The starting design is a nanobody modelled against a largely helical face of the bacterial flagellar protein FlgN. All structures and outcomes here are predictions, and none has been tested by experiment.

Target sequence: MTAQNLPSFELEALHTLLEQEFEFLKKQDFKSFEELQHKKQDLLNLLVDEIGGKDPEITPEAIQELIKENQELSNRLIECQNLQKRNESLINQKLNTIQEALSSLGFQDMMKNKDTYEHLNKKSK

Starting nanobody: QVQLVESGGGLVQAGGSLRLSCAASGFTRRRHPIAWYRQAPGKEREWVAAINYVIDFKKYADSVKGRFTISRDNAKNTVYLQMNSLKPEDTAVYYCYVGSSKDYWGQGTQVTVSA

In silico complex, binder last:
């Protein structure tokens, strides 16, 4: 009986979602990308529930220890973390391209303020 | 408390088809994935298929790939297992399963495939 395989199944689903995310980023389909973020959070919440069991006071540190005790979960989590880093790099690359375009048009370096960065990039091309 | 009720089992000739249903109720927070398992006489319970509610991710055991299809109806909280091209070795009690804070099993539905 492999009831322990359900956390691994959810990590495979997360892996699939992160590949879909990458494809949407490559196509610059940011609407679909945004919709995936809610689903990503849902999968993460399910994973925590399945690893942490019925302990409502479980801490992130305790979950990390449970994952470390299971080599298969650890390996799959590392794969997902690598995919997340790849996707973040692509996001950052696209943001840097926007900053370079604004700089080439003579705009000031307001885009480096992280609190306002997303509000400024929608009109500049 | 999660409750799982399987239905749709029966006797069928080899090459035939059946559709199993797993009605789920009693979820308190999240819709965890539902899996199908089966247990043949004298054998250990084995995993057959699973489906995720979030992105419709599905996975099958090698022994059933191409013959079985798992699907869901979120409005009815029901998961289906469409079993085609049935073989005598598919004869088993089929269970649906949810793993959350506890392991929840249905009572099972018998599938018998005659030669």
């Amino acid at each position: 009986m492999t009831a322990q395989n359900l956390p691994s199944f959810e990590l495979e689903a997360l892996h699939t979602l992160l590949e879909q995310e990458f494809e949407f980023l490559k196509k610059q389909d940011f609407k679909s990308f945004e919709e995936l973020q809610h689903k990503k959070q849902d999968l993460l919440n399910l994973l925590v529930d399945e690893i942490g069991g019925k302990d409502p006071e479980i801490t992130p540190e305790a979950i990390q220890e449970l994952i470390k005790e299971n080599q298969e979960l650890s390996n799959r989590l590392i794969e997902c973390q690598n995919l997340q880093k790849r996707n973040e790099s692509l996001i950052n690359q696209k943001l840097n391209t926007i900053q370079e375009a604004l700089s080439s048009l003579g705009f000031q370096d307001m885009m480096k303020n992280k609190d306002t960065y997303e509000h400024l990039n929608k009109k500049s091309k | 408390q999660v409750q799982l009720v399987e239905s749709g089992g029966g006797l069928v000739q080899a090459g035939g088809s059946l559709r199993l249903s797993c009605a789920a109720s009693g979820f308190t927070r999240r819709r965890h994935p539902i899996a199908w398992y089966r247990q043949a006489p004298g054998k250990e319970r084995e995993w057959v298929a699973a489906i995720n509610y979030v992105i419709d991710f599905k996975k099958y055991a090698d022994s059933v790939k191409g013959r079985f299809t798992i699907s869901r109806d979120n409005a009815k909280n029901t998961v289906y297992l469409q079993m085609n091209s049935l073989k005598p070795e598919d004869t088993a009690v089929y269970y649906c399963y949810v793993g959350s804070s506890k392991d929840y099993w249905g009572q099972g539905t018998q599938v018998t495939v005659s030669a």

Numbering is sequential along each chain, with no antibody scheme. The binder's CDR2 lies across target F9 to L17 and reaches K39, D42 and L43. CDR1 meets target L6, F9 and E10, as well as the area around D49. CDR3 touches target A3, L6 and K54. Each mutant is compared with the parent sequence, the best design up to that point.

## Mutant 1: positions 30 and 57

The edits are R to G at position 30 and F to L at position 57. Binder R30 touches target N45 and L46 and pairs with D49, while binder F57 covers target F9, E12, A13 and T16. With these edits, predicted affinity falls, and the parent sequence stays. G30 has no steady partner, L57 misses target T16, and binder I55 loses target L17 and K39. Either edit could be responsible.

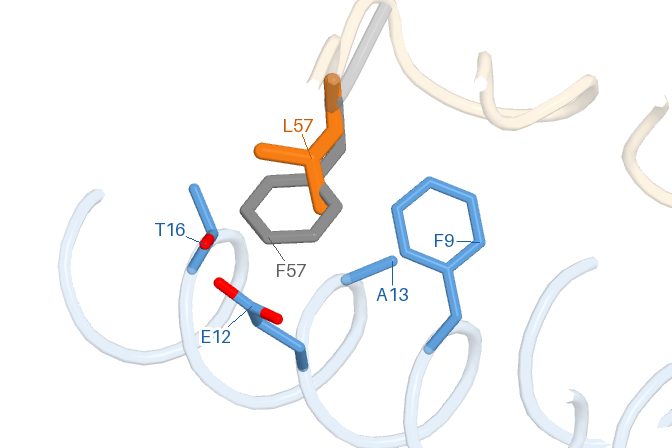
F to L at position 57, with the old side chain gray, the new one orange and target F9, E12, A13 and T16 blue. In every panel, a dashed line is a polar contact in that particular model; some don't hold up in repeat predictions, and the text doesn't count them.

## Mutant 2: position 33

The edit is P to S at position 33, where proline rests against target L6, F9 and E10. With it applied, binding is predicted to improve, and this becomes the parent sequence. S33 keeps target F9 and hydrogen-bonds to E10, which proline cannot do and which may explain the gain. Salt bridges also rearrange: binder R30 releases target D49, while binder R31 and D103 pair with target D42 and K54, respectively.

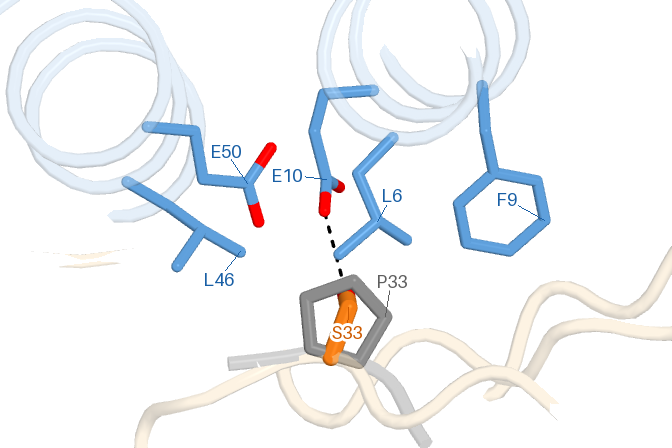
P to S at position 33, beside target L6, F9 and E10.

## Mutant 3: positions 54, 97 and 101

The edits are V to L at position 54, Y to G at position 97 and S to I at position 101. The valine touches target K39, D42 and L43, the tyrosine meets A3 and L6, and the serine grazes G53 and K54. When these are applied, modelled contact weakens, so they are dropped. The binder shifts, L54 keeps only target D42, and G97 and I101 have no lasting contacts. Losing the tyrosine ring is one plausible cause.

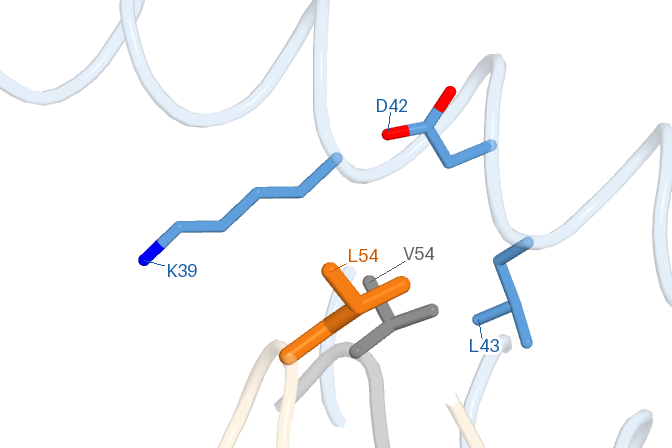
V to L at position 54, beside target K39, D42 and L43.

## Mutant 4: positions 35, 54 and 57

This mutant combines A to I at position 35, V to Q at position 54 and F to W at position 57. The alanine only brushes target L6, whereas the valine sits against K39, D42 and L43 and the phenylalanine against the F9 helix. With these edits, predicted affinity falls sharply, and the parent sequence stays. No reliable placement emerges, so contacts cannot identify the cause.

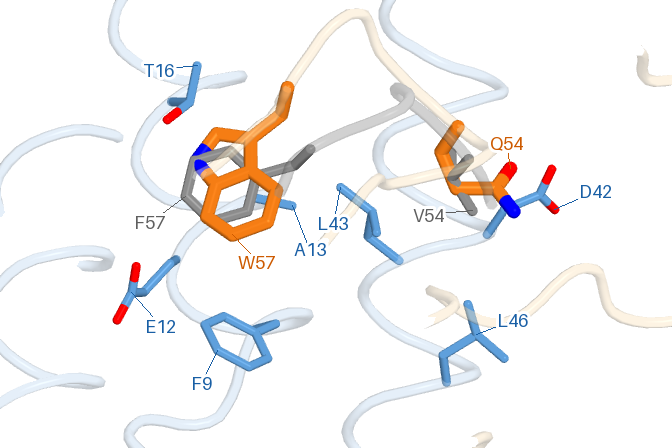
F to W at position 57 and V to Q at position 54, near target F9, E12, D42 and L43.

## Mutant 5: positions 33, 54 and 100

The edits are S to A at position 33, V to I at position 54 and S to F at position 100. S33 bonds to target E10, V54 sits by target L43, and S100 skims target D49, G53 and K54. With these applied, binding is expected to be reduced, and they are set aside. I54 adds target L46 and F100 leans on target K54, but A33 lacks the hydroxyl that bonds to E10. That loss, along with the salt bridge of binder D103, may outweigh the added packing.

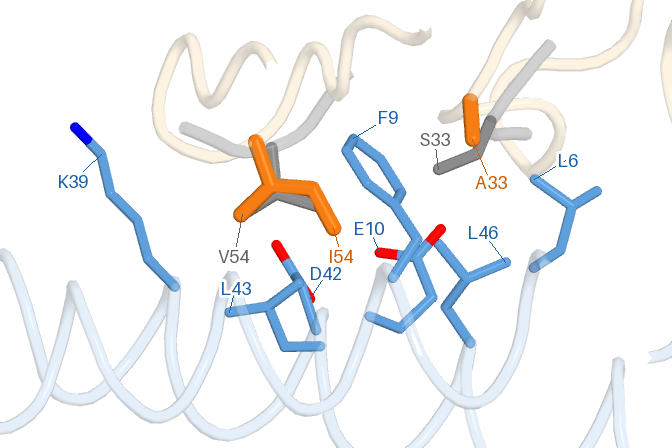
V to I at position 54 and S to A at position 33, near target F9, E10, L43 and L46.

## Mutant 6: positions 55, 57 and 101

Here the edits are I to S at position 55, F to G at position 57 and S to T at position 101. The isoleucine touches target A13, L17 and K39, the phenylalanine covers the F9 helix, and the serine grazes G53 and K54. When these are applied, contact is predicted to weaken greatly, so none is kept. The binder cannot be placed with confidence, plausibly because CDR2 loses so much hydrophobic surface.

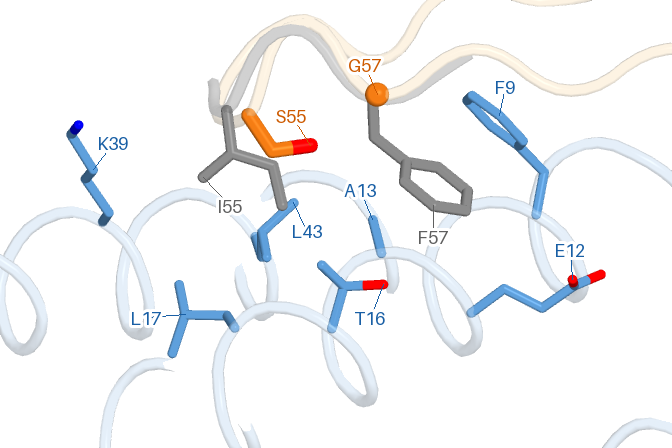
F to G at position 57 and I to S at position 55, laid onto the parent's pose near target F9, A13, L17 and K39.

## Mutant 7: position 52

The edit is N to V at position 52, where asparagine touches target F9 and hydrogen-bonds to E10. With this edit, computed affinity falls steeply, and N52 stays. There is no dependable structure to inspect, but valine's side chain cannot bond to E10, and its branching may fit poorly.

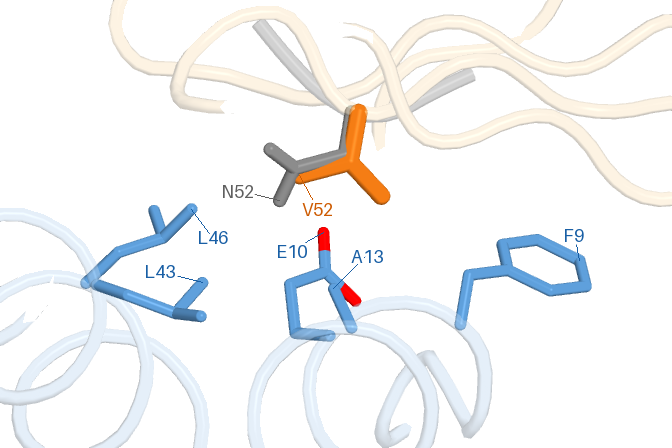
N to V at position 52, beside target F9, E10 and A13.

## Mutant 8: position 57

The edit is F to Y at position 57, whose ring covers target F9, E12, A13 and T16. With it applied, predicted binding is roughly maintained, and the parent sequence stays. Y57 keeps that packing and adds a hydrogen bond to target E12. Binder I55 gains target T16, but binder R31 loses its salt bridge to target D42, so the changes may cancel.

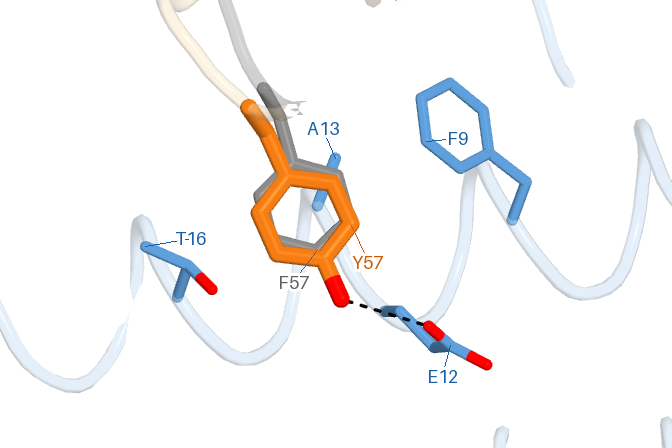
F to Y at position 57, beside target F9, E12, A13 and T16.

## Mutant 9: positions 55, 57 and 101

The edits are I to Y at position 55, F to W at position 57 and S to A at position 101. I55 and F57 both rest on target A13, while S101 skims target G53 and K54. When these are applied, modelled contact weakens severely, and they are discarded. No trustworthy pose results. The larger rings may crowd the helix, though neither is tested alone.

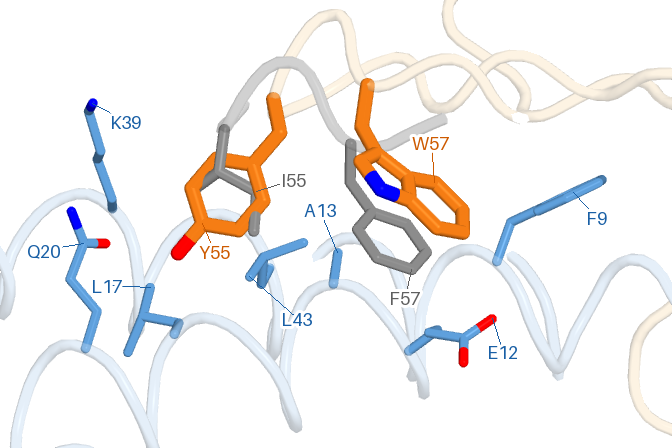
I to Y at position 55 and F to W at position 57, near target F9, A13, L17 and K39.

## Mutant 10: positions 54, 57 and 102

This mutant combines V to I at position 54, F to Y at position 57 and K to G at position 102. The valine meets target K39, D42 and L43, the phenylalanine covers the F9 helix, and the lysine brushes target K54. With these edits, predicted affinity rises, and all enter the parent sequence. I54 adds target L46, Y57 bonds to target E12, and G102 removes a positive charge near target K54. Each could help, but Y57 is neutral alone and the others are never isolated.

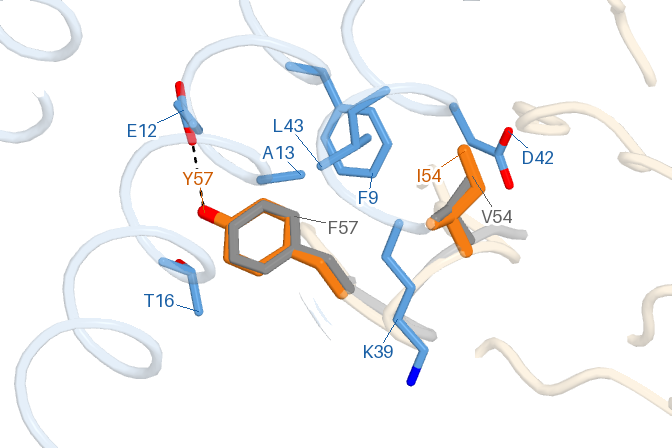
F to Y at position 57 and V to I at position 54, near target F9, E12, K39 and L43.

## Mutant 11: positions 32 and 101

The edits are H to R at position 32 and S to N at position 101. The histidine grazes target L46, and the serine grazes D49 and G53. With these applied, binding is expected to hold about level, and the parent sequence stays. Both new side chains make only glancing contact, probably too little to matter.

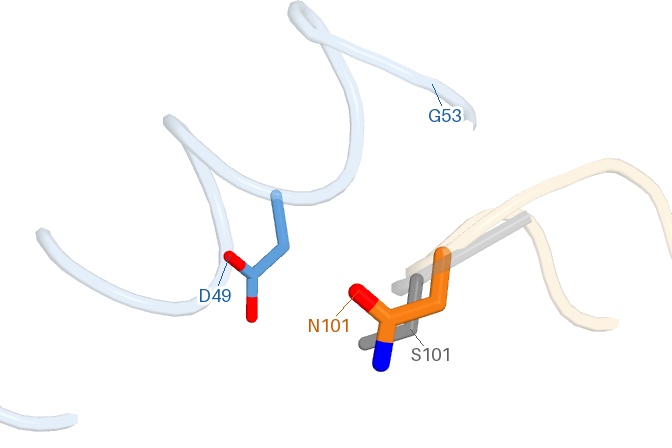
S to N at position 101, beside target D49 and G53.

## Mutant 12: positions 54, 59 and 97

The edits are I to M at position 54, K to R at position 59 and Y to E at position 97. The isoleucine touches target K39, D42, L43 and L46, the lysine lies on F9 and pairs with E12, and the tyrosine covers A3 and L6. When these are applied, contact is predicted to weaken greatly, so they are dropped. The binder shifts, M54 loses target D42 and L46, and E97 hardly reaches target L6. R59 preserves the salt bridge, making lost packing the likelier cause.

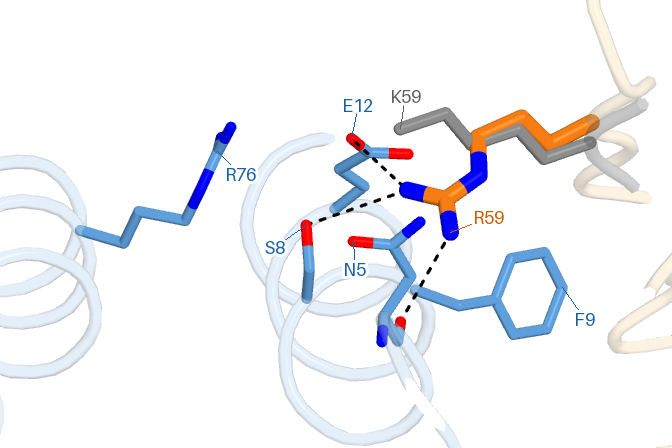
K to R at position 59, beside target S8, F9, E12 and R76.

## Mutant 13: positions 31, 99 and 101

Here the edits are R to K at position 31, G to F at position 99 and S to N at position 101. In this parent, R31 has no steady partner, and G99 and S101 skim the area around target D49. With these edits, computed affinity stays about where it was, and none is kept. K31 touches target D42, F99 lies against target D49, E50 and G53, and N101 has no lasting contact. The contacts do not explain why the extra packing brings no gain.

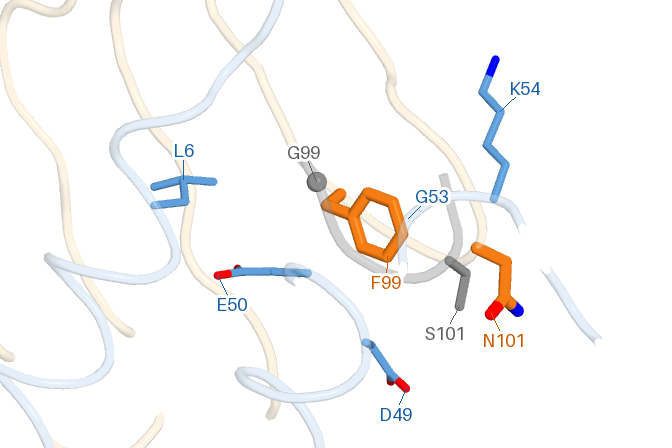
G to F at position 99 and S to N at position 101, near target D49, E50 and G53.

## Mutant 14: positions 53 and 99

The edits are Y to L at position 53 and G to F at position 99. The tyrosine has no steady contact, and the glycine grazes target L6, D49 and E50. With these applied, predicted binding is enhanced, and both enter the parent sequence. F99 again covers target D49, E50 and G53, while L53 finds no partner. The ring may help, but mutant 13 has it too, so either L53 contributes indirectly or the other edits there offset a gain.

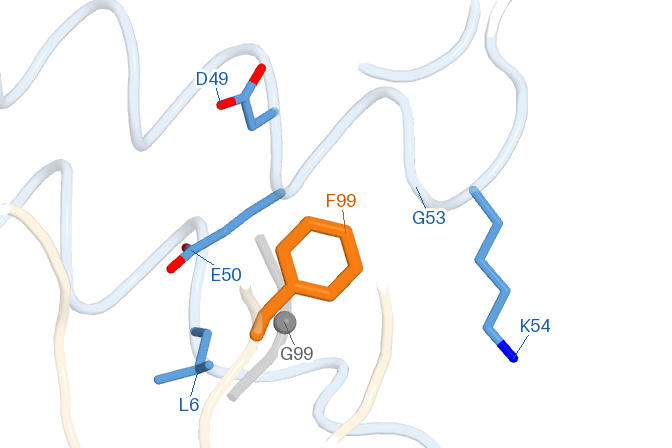
G to F at position 99, beside target D49, E50 and G53.

## Mutant 15: positions 57, 58 and 59

The edits are Y to W at position 57, K to M at position 58 and K to M at position 59. Y57 and K59 both lie on target F9 and bond to E12, while K58 only brushes F9. When these are applied, modelled contact weakens sharply, and the parent sequence stays. W57 retains the packing and M58 remains marginal, but the hydrogen bond and salt bridge to target E12 vanish. Leaving that carboxylate without these partners is a likely cost.

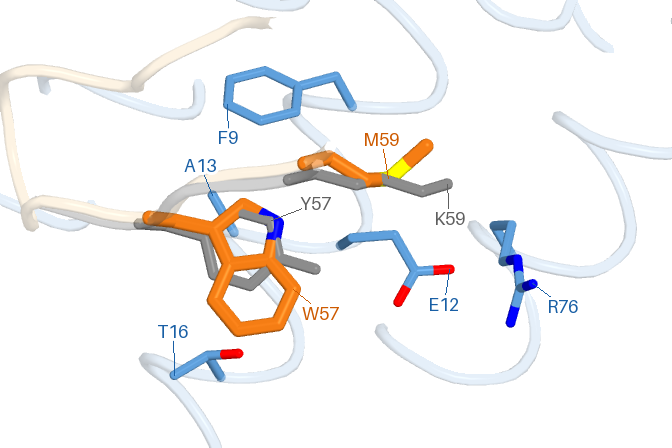
Y to W at position 57 and K to M at position 59, near target F9, E12 and R76.

## Mutant 16: position 51

The edit is I to V at position 51, which scarcely reaches target F9. With this edit, predicted affinity is about unchanged, and I51 stays. Valine makes the same faint contact, so the missing carbon probably matters little.

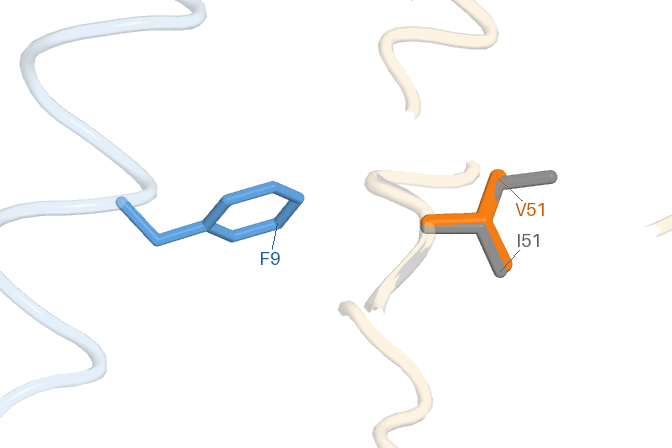
I to V at position 51, beside target F9.

## The final design

The best design is mutant 14, predicted to bind far better than the start. It carries S33, L53, I54, Y57, F99 and G102.

Final sequence: QVQLVESGGGLVQAGGSLRLSCAASGFTRRRHSIAWYRQAPGKEREWVAAINLIIDYKKYADSVKGRFTISRDNAKNTVYLQMNSLKPEDTAVYYCYVFSSGDYWGQGTQVTVSA

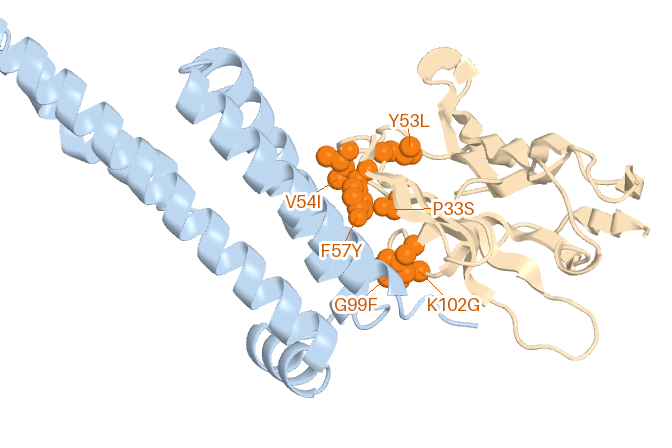
The final complex, with the target pale blue, the binder pale orange and side chains that differ from the start as orange spheres.

The predictions favor a binder that covers target F9 while giving the nearby glutamates polar partners. Binder S33 and N52 hydrogen-bond to target E10, and single edits support both choices. Binder Y57 and K59 engage target E12, although phenylalanine serves about as well at position 57.

Around this center, the favored design uses aliphatic I54 and I55 against the patch containing target A13, L17 and L43. Aromatic Y97 covers target A3 and L6, and F99 covers target D49, E50 and G53. At the rim, binder R31 and D103 pair with target D42 and K54. These roles are less certain, since they rest on combined edits or on contacts alone.

The predictions argue against valine at position 52 and, more tentatively, against stripping hydrophobic bulk from positions 55, 57 or 97 or leaving target E12 unpaired. Every mutant with W57 fares far worse, though always alongside other edits. Modest changes at the lightly touching positions 32, 51 and 101 appear to offer little.